The target is cerato-platanin: MKFASSIFSLLALALPAFSQTTTQTLSYDTAYDNSSELLSNLACSDGEYGLETKGYNTLGELPNFPNVGGVYTVTGWDSPGCGTCYNVTYGSTSIFILAVDVSLEGFNVAQAAMNTLTGNLASELGRINVQTTQVDASYCGISA

The starting minibinder is: QKKQTKEQVVRVMRAGVRQFVSQSASPEAKDLAAKFLREAEKDPKAFIEFMKKNPELFVPPDPEIEAAFEAFLARLEAGLQ

Predicted complex (target, then binder):
């Protein structure tokens, strides 16, 4: 046989990182609807994992704006959770949310994003439960 | 994780304070959050002490939420050291 046996070891190293679906809360903050909001005002600003380091300066420059917000996996400035992407589902509707800031609980997103999830009921509902799965950053338009 | 500048800590504080206060979902709560943020930006260390002494202004009396709030305040303090 050709040297396909050494690829067996590479295949074991390619174990998929199965993202588990979790139930999280989701709320909105209109600060994330502001296309001119500077990333330098947010936790995911400069630094190794920040989005300024990837060449963005405002929320509006992000490829998936306004589907952005704070996510509980971002625990502080320059968290490794910065720039991660989530498939967020409410009922039959799903959107991709890019993590740009800290959230102390669940997701805290642009009102426009929550309106898309809820059929324009963000202000009436205020806070909902969603199913979330981390997905590759490319689903949010962020290249590695 | 790493030591942070005052500005970096204020970015985290801003996100957390906004989230705790504005989730009350009223125009009065949003105005109050703006006032809190202005005070926090002036003196973040003093504002952390204010929050520690007055947790009932920020979180309901729920043990899990109170614990999360205390952990958040500890993270802010650690960043300022």
């Amino acid at each position: 046989m050709k040297f396909a046996s050494s690829i067996f070891s590479l295949l074991a190293l390619a174990l998929p990182a199965f993202s588990q679906t979790t139930t999280q809360t989701l709320s909105y903050d209109t600060a994330y609807d502001n296309s001119s909001e500077l990333l330098s005002n947010l936790a995911c600003s400069d630094g190794e994992y920040g989005l300024e380091t990837k060449g963005y300066n405002t929320l509006g420059e992000l490829p998936n704006f306004p589907n952005v917000g704070g996510v509980y996996t971002v625990t502080g400035w320059d968290s490794p959770g910065c720039g991660t992407c989530y498939n967020v589902t409410y009922g039959s509707t799903s959107i991709f949310i890019l993590a740009v800031d800290v959230s102390l609980e669940g997701f805290n997103v642009a009102q426009a994003a929550m309106n898309t999830l809820t059929g324009n009921l963000a202000s009436e509902l205020g806070r909902i439960n969603v199913q979330t799965t981390q997905v590759d950053a490319s689903y949010c338009g962020i290249s590695a | 994780q790493k030591k942070q500048t005052k500005e970096q800590v204020v970015r985290v504080m801003r996100a957390g304070v906004r989230q705790f206060v504005s989730q009350s979902a009223s125009p009065e709560a949003k105005d109050l959050a703006a006032k809190f943020l202005r005070e926090a930006e002036k003196d973040p260390k003093a504002f952390i002490e204010f929050m520690k002494k007055n947790p009932e202004l920020f979180v309901p009396p729920d043990p899990e939420i109170e614990a999360a709030f205390e952990a958040f305040l500890a993270r802010l303090e650690a960043g300022l050291q």

All structures and outcomes described here are computed predictions, and none has been checked by measurement.

Carrying Q19L, the binder is predicted to interact far more weakly than the starting design, which remains the baseline. Gln19, on binder helix 1, hydrogen-bonds to target Ser103 and the backbone of Leu104 and Glu105, and rests against Asn108. Leucine's side chain cannot form these bonds, which may be why the design has no reliable placement on the target.

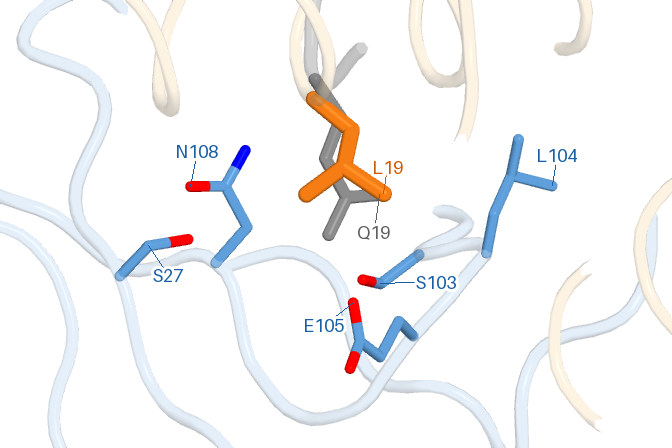
Q19L near target Ser103, Leu104, Glu105 and Asn108, with the old side chain gray, the new one orange and target residues blue. The close-ups each come from a single predicted structure, whose polar contacts are dashed; a bond that most other predictions lack is treated as absent in the text.

As a result of A68K, predicted affinity increases. Ala68, on binder helix 4, makes no lasting contact, whereas the longer, positively charged lysine reaches target Glu105. The resulting salt bridge probably accounts for the gain, and A68K joins the baseline.

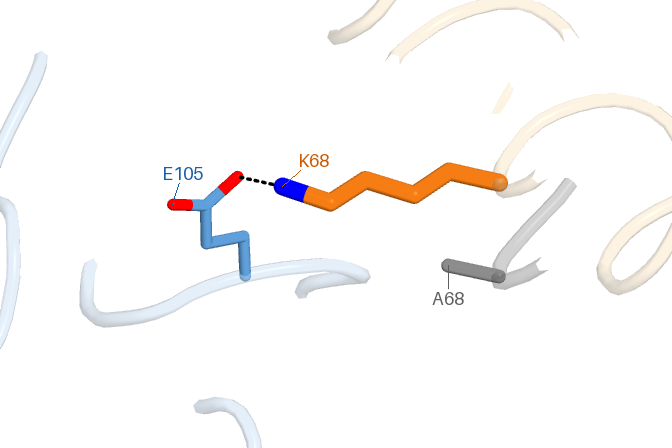
A68K beside target Glu105.

The next change combines K3H, R11E and R18K, and the modelled hold is far looser, with no dependable bound arrangement. In the baseline, the binder's loop residue Lys3 only grazes target Trp77, while Arg18 on helix 1 pairs with target Asp29. Binder Arg11 lies along target residues 40 to 42, hydrogen-bonding to the Ser40 backbone and Ser45 and forming a salt bridge with Asp46. Glutamate would put a negative charge near that aspartate, a plausible culprit, though the design does not isolate it.

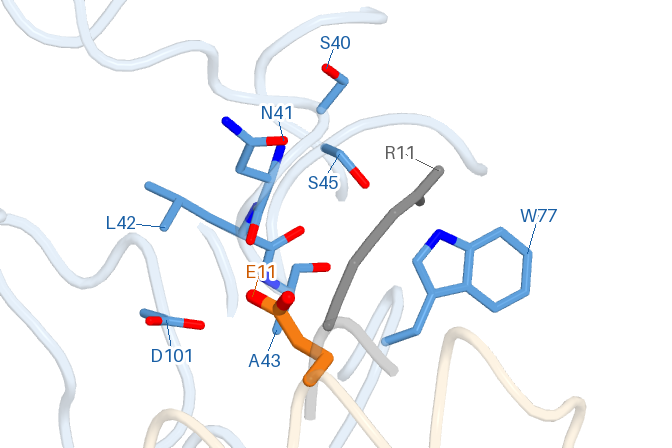
R11E among target Ser40, Asn41, Leu42 and Ser45.

For the R11N, G16M and R75Y variant, computed affinity declines. The short, neutral Asn11 keeps the bond to the target's Ser40 backbone but loses Ser45 and Asp46. On helix 1, Met16 leans on target Leu104, while binder Phe20 loses its contact there. On helix 4, Tyr75 meets target Gly76 and bonds to the Trp77 backbone. The new contacts apparently do not repay the losses.

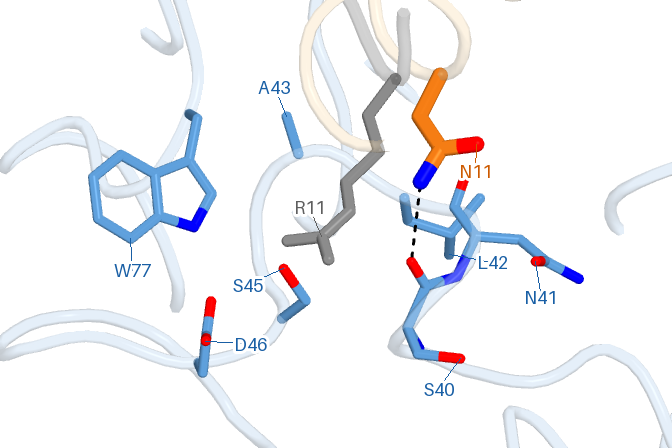
R11N with target Ser40, Asn41, Ser45 and Asp46.

Introducing K2R, Q8N and R75P is expected to lower binding sharply. Arg2 gains a contact with target Trp77 and Asn8 keeps one, but binder Gln4 leaves that ring, and binder Arg14 loses its bond to the target's Asn41 backbone. Pro75 gives up only marginal contacts. Proline lacks a backbone amide hydrogen, however, and may disturb helix 4, although its share of the loss is unknown.

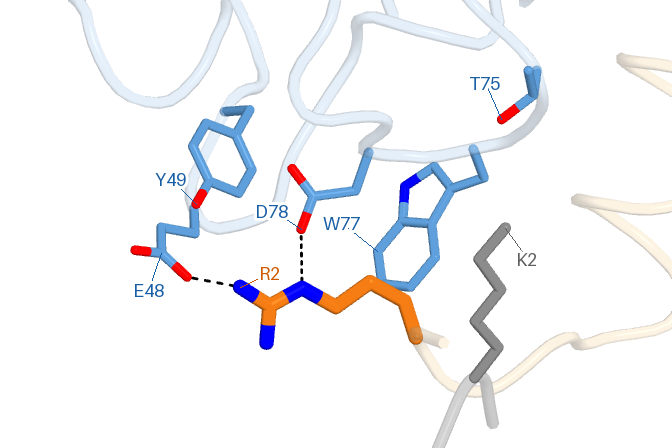
K2R near target Trp77 and Asp78.

When you put R11K, V12S and F20I into helix 1 of the binder, predicted affinity rises. Lys11 preserves arginine's polar links to target Ser40, Ser45 and Asp46 and also lies against Trp77. Ser12 stays against target Gly76, trading valine's packing with Trp77 and Val102 for a hydrogen bond to the Trp77 backbone. Ile20 touches target Leu104 as phenylalanine did. Nearby, binder Ala15 meets target Asp101, and binder Arg18 bonds to target Tyr32. No single mutation can claim the credit, and all three enter the baseline.

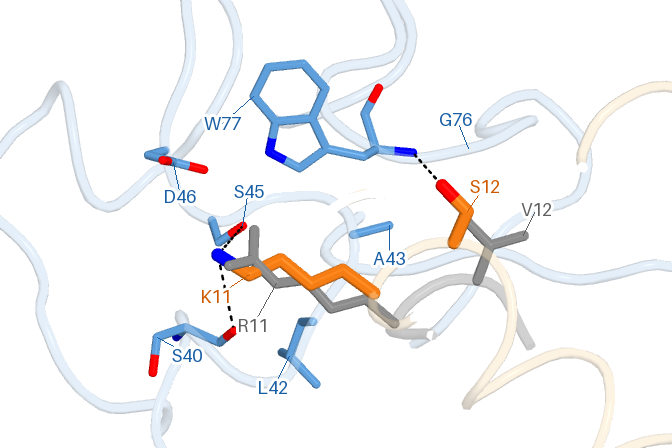
R11K and V12S with target Ser45, Asp46, Gly76 and Trp77.

Carrying K11A, the binder forms a weaker predicted interaction than the baseline. Alanine touches target Leu42 but loses the links to Ser40, Ser45, Asp46 and Trp77. Binder Gln8 picks up a hydrogen bond to target Asp46, seemingly an incomplete substitute. Because this mutation comes alone, it is good evidence that position 11 benefits from a long, positive side chain.

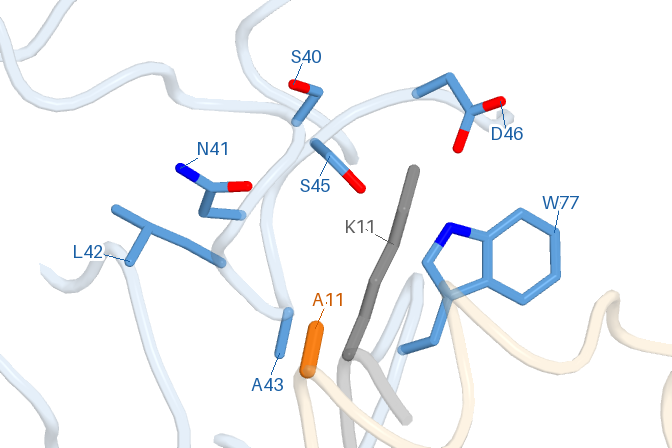
K11A beside target Leu42, Ser45, Asp46 and Trp77.

As a result of F72Q, modelled affinity decreases greatly. Phe72, on binder helix 4, sits against target Leu104. Glutamine still touches that leucine and adds hydrogen bonds to the target backbone at Tyr72, Val74 and Ser103, but the binder shifts, and its Lys11 loses target Ser45, Asp46 and Trp77. The aromatic ring may help seat the whole binder, so local gains need weighing against distant losses.

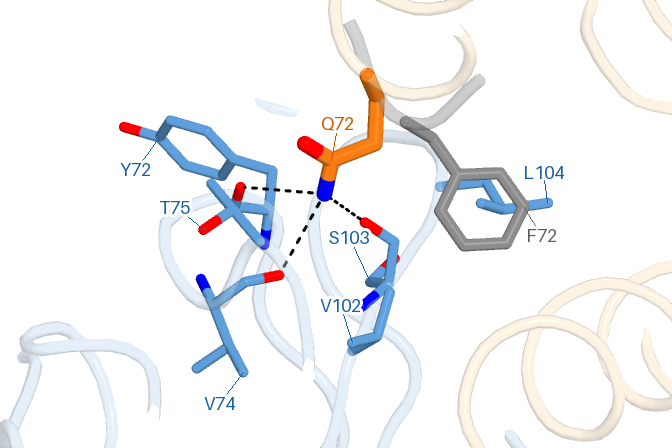
F72Q near target Tyr72, Val74, Ser103 and Leu104, with the old binder laid onto the new pose.

With Q19R, the predicted grip is far looser. Glutamine's hydrogen bonds to target residues 103 to 105 disappear, and the arginine sits near target Arg127, where the like charges probably repel. Binder Arg18 also loses target Asp29 and Tyr32. Since uncharged leucine fares badly here too, the shared problem is likely the missing glutamine amide.

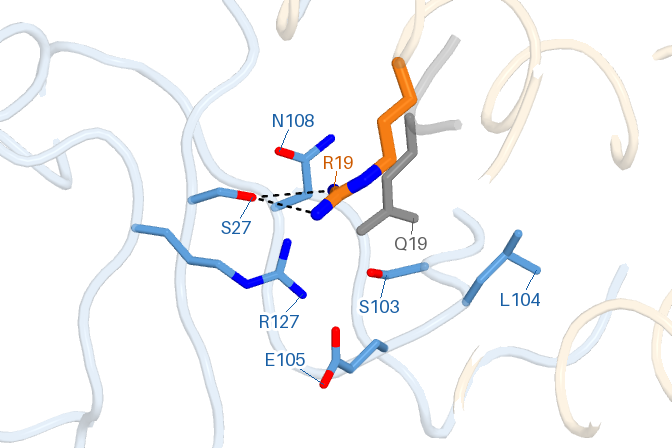
Q19R with target Ser103, Glu105 and Arg127.

For the Q4N, R14Q and Q23R variant, computed affinity declines steeply, and no convincing complex emerges. In the baseline, the binder's loop residues Gln4 and Gln23 respectively rest on target Trp77 and skim Ser27, while binder Arg14 bonds to the target's Asn41 backbone. Shortening two contacting side chains could matter, as could adding positive charge near target Arg127. This design cannot separate them.

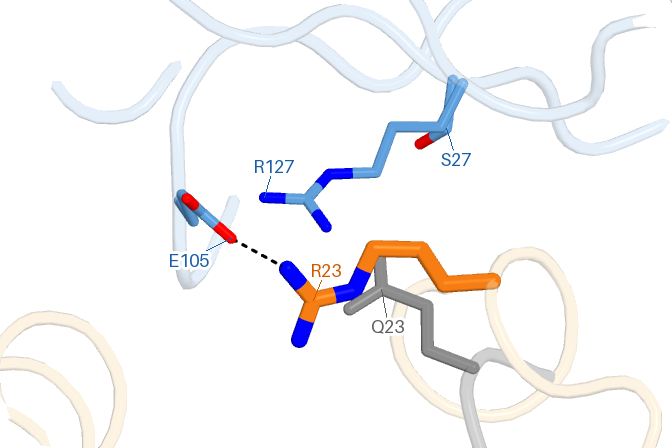
Q23R near target Ser27, Glu105 and Arg127.

Introducing Q19K, F72M and R75K is predicted to lower binding severely, leaving the binder's position uncertain. The mutations remove the amide that bonds to target residues 103 to 105, the ring against target Leu104, and an arginine that in this baseline bonds to the target's Thr75 backbone. The earlier single mutations make positions 19 and 72 reasonable suspects.

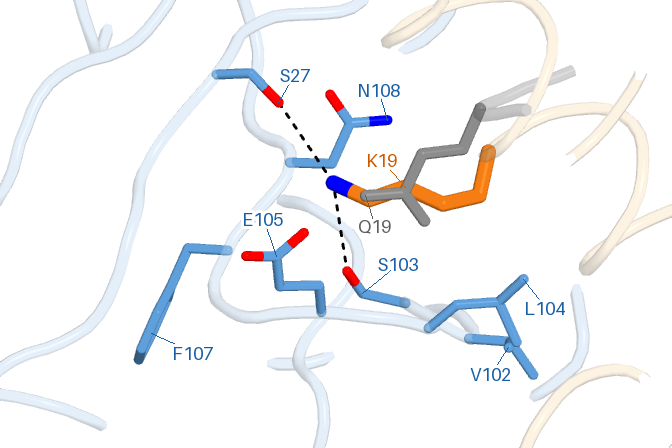
Q19K among target Ser103, Leu104, Glu105 and Asn108.

When you put K11L and A15K into the binder, expected affinity falls a long way, and the model finds no trustworthy fit. Leucine cannot replace lysine's salt bridge to target Asp46. Binder Ala15, on helix 1, lies close against target Asp101 and Val102. A lysine might seem a natural partner for that aspartate, but there may be no room for it.

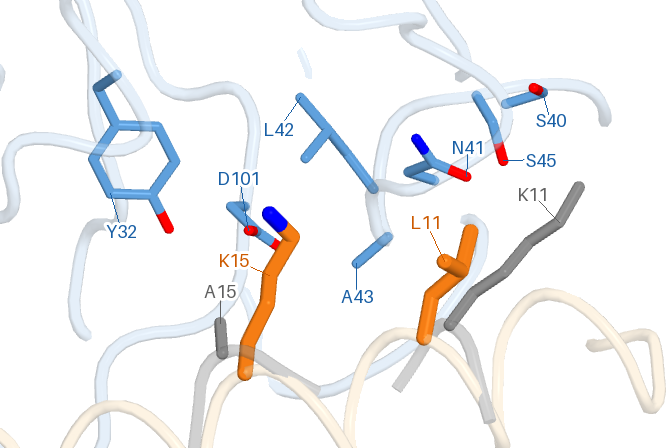
K11L and A15K laid onto the earlier design's pose, near target Tyr32, Ser45 and Asp101.

Carrying Q4R and S12A, the binder has a far weaker modelled interaction than the baseline and no well-defined placement. Both positions face target Trp77: Gln4 lies against it, and Ser12 bonds to its backbone. Alanine lacks serine's hydroxyl, and arginine adds bulk and charge, so either could unsettle this patch.

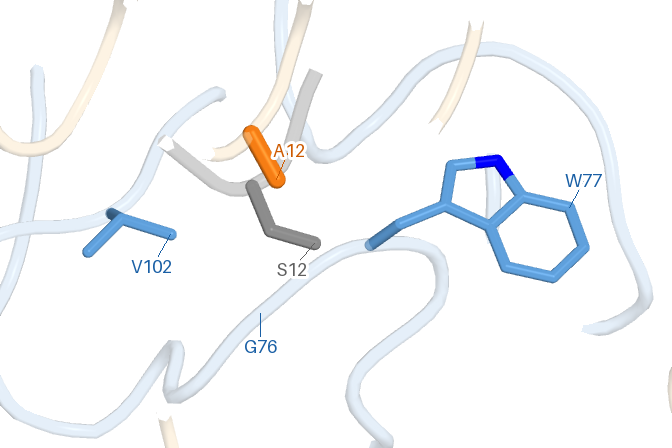
S12A beside target Gly76, Trp77 and Val102.

As a result of R14Q alone, predicted affinity drops steeply, and the complex cannot be modelled reliably. Arg14, on binder helix 1, hydrogen-bonds to the backbone of target Asn41. Glutamine may be too short to do so, though that contact hardly explains so large a loss. This mutation could also have sufficed to sink the earlier design containing it.

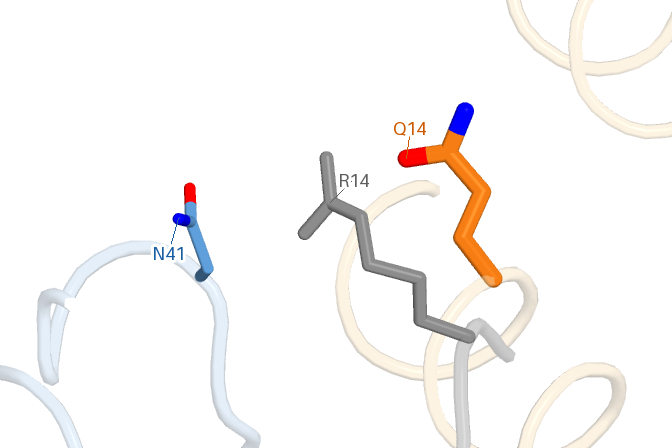
R14Q next to target Asn41.

With Q4L, K11R and L32K, the computed hold is far looser. Yet Leu4 still touches target Trp77, Arg11 keeps the bonds to target Ser40, Ser45 and Asp46, and position 32, on binder helix 2, has no stable contact before or after. Position 11 does leave target Trp77, and binder Ala15 leaves target Asp101, but the contacts do not account for the size of the drop.

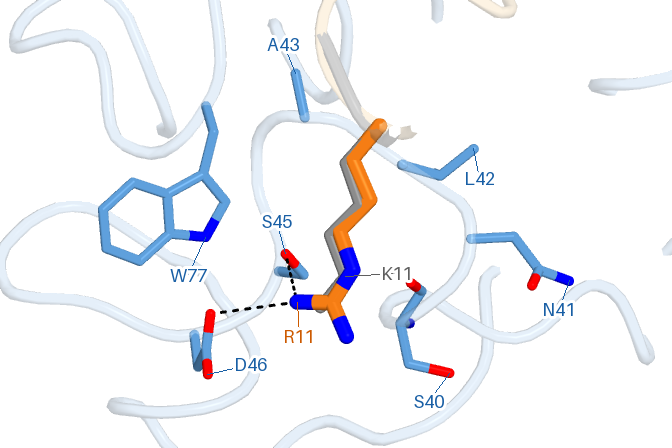
K11R with target Ser40, Ser45, Asp46 and Trp77.

For the R14Q, Q19L and R75Q variant, predicted affinity declines heavily, with no credible bound structure. All three original side chains bond to the target's backbone: Arg14 at Asn41, Gln19 at Leu104 and Glu105, and Arg75 at Thr75. R14Q and Q19L are each damaging alone, so this says little about R75Q.

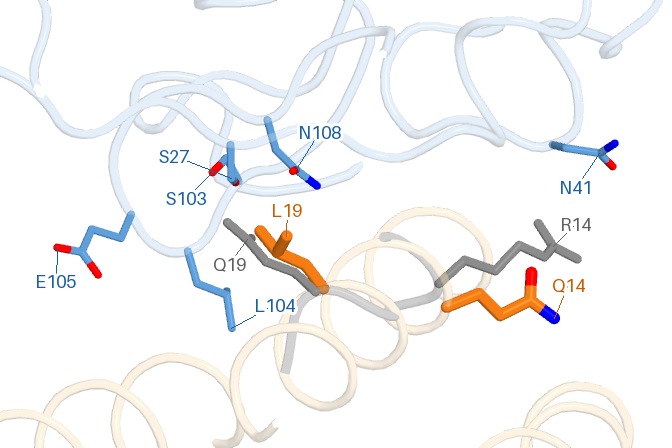
Q19L and R14Q laid onto the earlier design's pose, near target Asn41, Ser103, Leu104 and Glu105.

Introducing I20F and Q23E is expected to raise binding greatly. The restored Phe20 lies against both Leu104 and Arg127 of the target, where isoleucine reached only Leu104. Glu23 brushes target Arg127 instead of Ser27 and may offer a favorable charge, though no salt bridge forms. Binder Phe69 gains contact with target Leu104 and binder Phe72 with Val102, while Ala15 loses target Asp101. Fuller hydrophobic packing is a plausible cause, but neither mutation is tested alone. Both pass into the baseline.

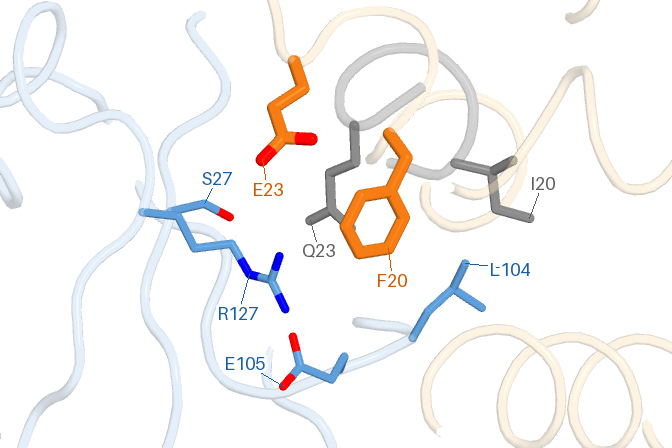
I20F and Q23E with target Ser27, Leu104 and Arg127.

When you put E7A and F69L into the binder, modelled affinity falls, so the baseline stands. Position 7, on helix 1, has no persistent target contact with either side chain. On helix 4, the smaller Leu69 scarcely reaches target Leu104, against which Phe69 rested. That lost packing is the likelier cause, although E7A cannot be excluded.

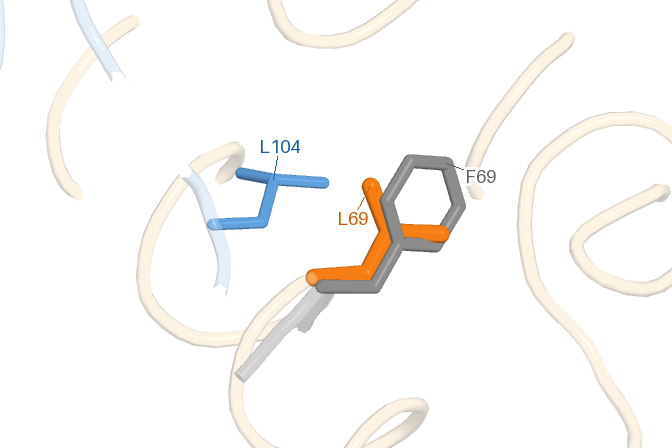
F69L beside target Leu104.

The best design overall carries R11K, V12S, Q23E and A68K, and is predicted to bind far better than the start, with a confidently modelled interface: QKKQTKEQVVKSMRAGVRQFVSESASPEAKDLAAKFLREAEKDPKAFIEFMKKNPELFVPPDPEIEAKFEAFLARLEAGLQ

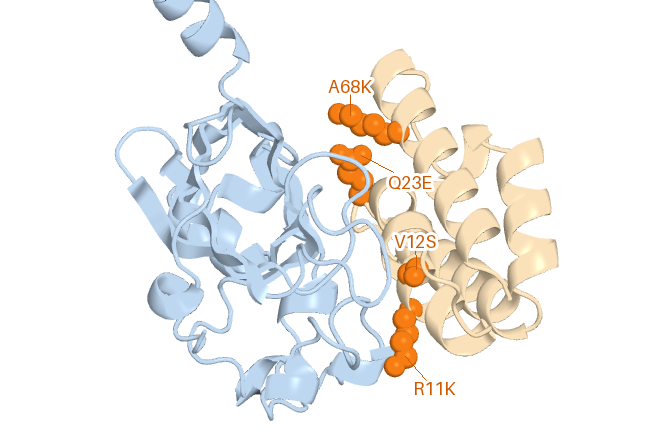
The whole final complex, with the target pale blue, the binder pale orange and side chains that differ from the start as orange spheres.

The predictions favor a binder whose helix 1 supplies precise polar contacts. Single mutations give the firmest support to a long, positive side chain at 11 facing target Asp46, arginine at 14 for the Asn41 backbone, and glutamine at 19 for the loop from Ser103 to Glu105. With less direct evidence, they also favor binder Ser12 at the target's Trp77 backbone, a small Ala15 against target Val102, and Arg18 at target Asp29 and Tyr32.

Around target Leu104 and Val102, the predictions prefer aromatic packing from binder Phe20, Phe69 and Phe72. Complementary charges border this patch: lysine at 68 near target Glu105, although its salt bridge gives way to simple packing in the best design, and possibly glutamate at 23 near target Arg127. The models argue against removing or reversing the charge at 11, replacing Arg14 or Gln19, and trading the phenylalanines for smaller or polar side chains, even when the replacement brings new hydrogen bonds.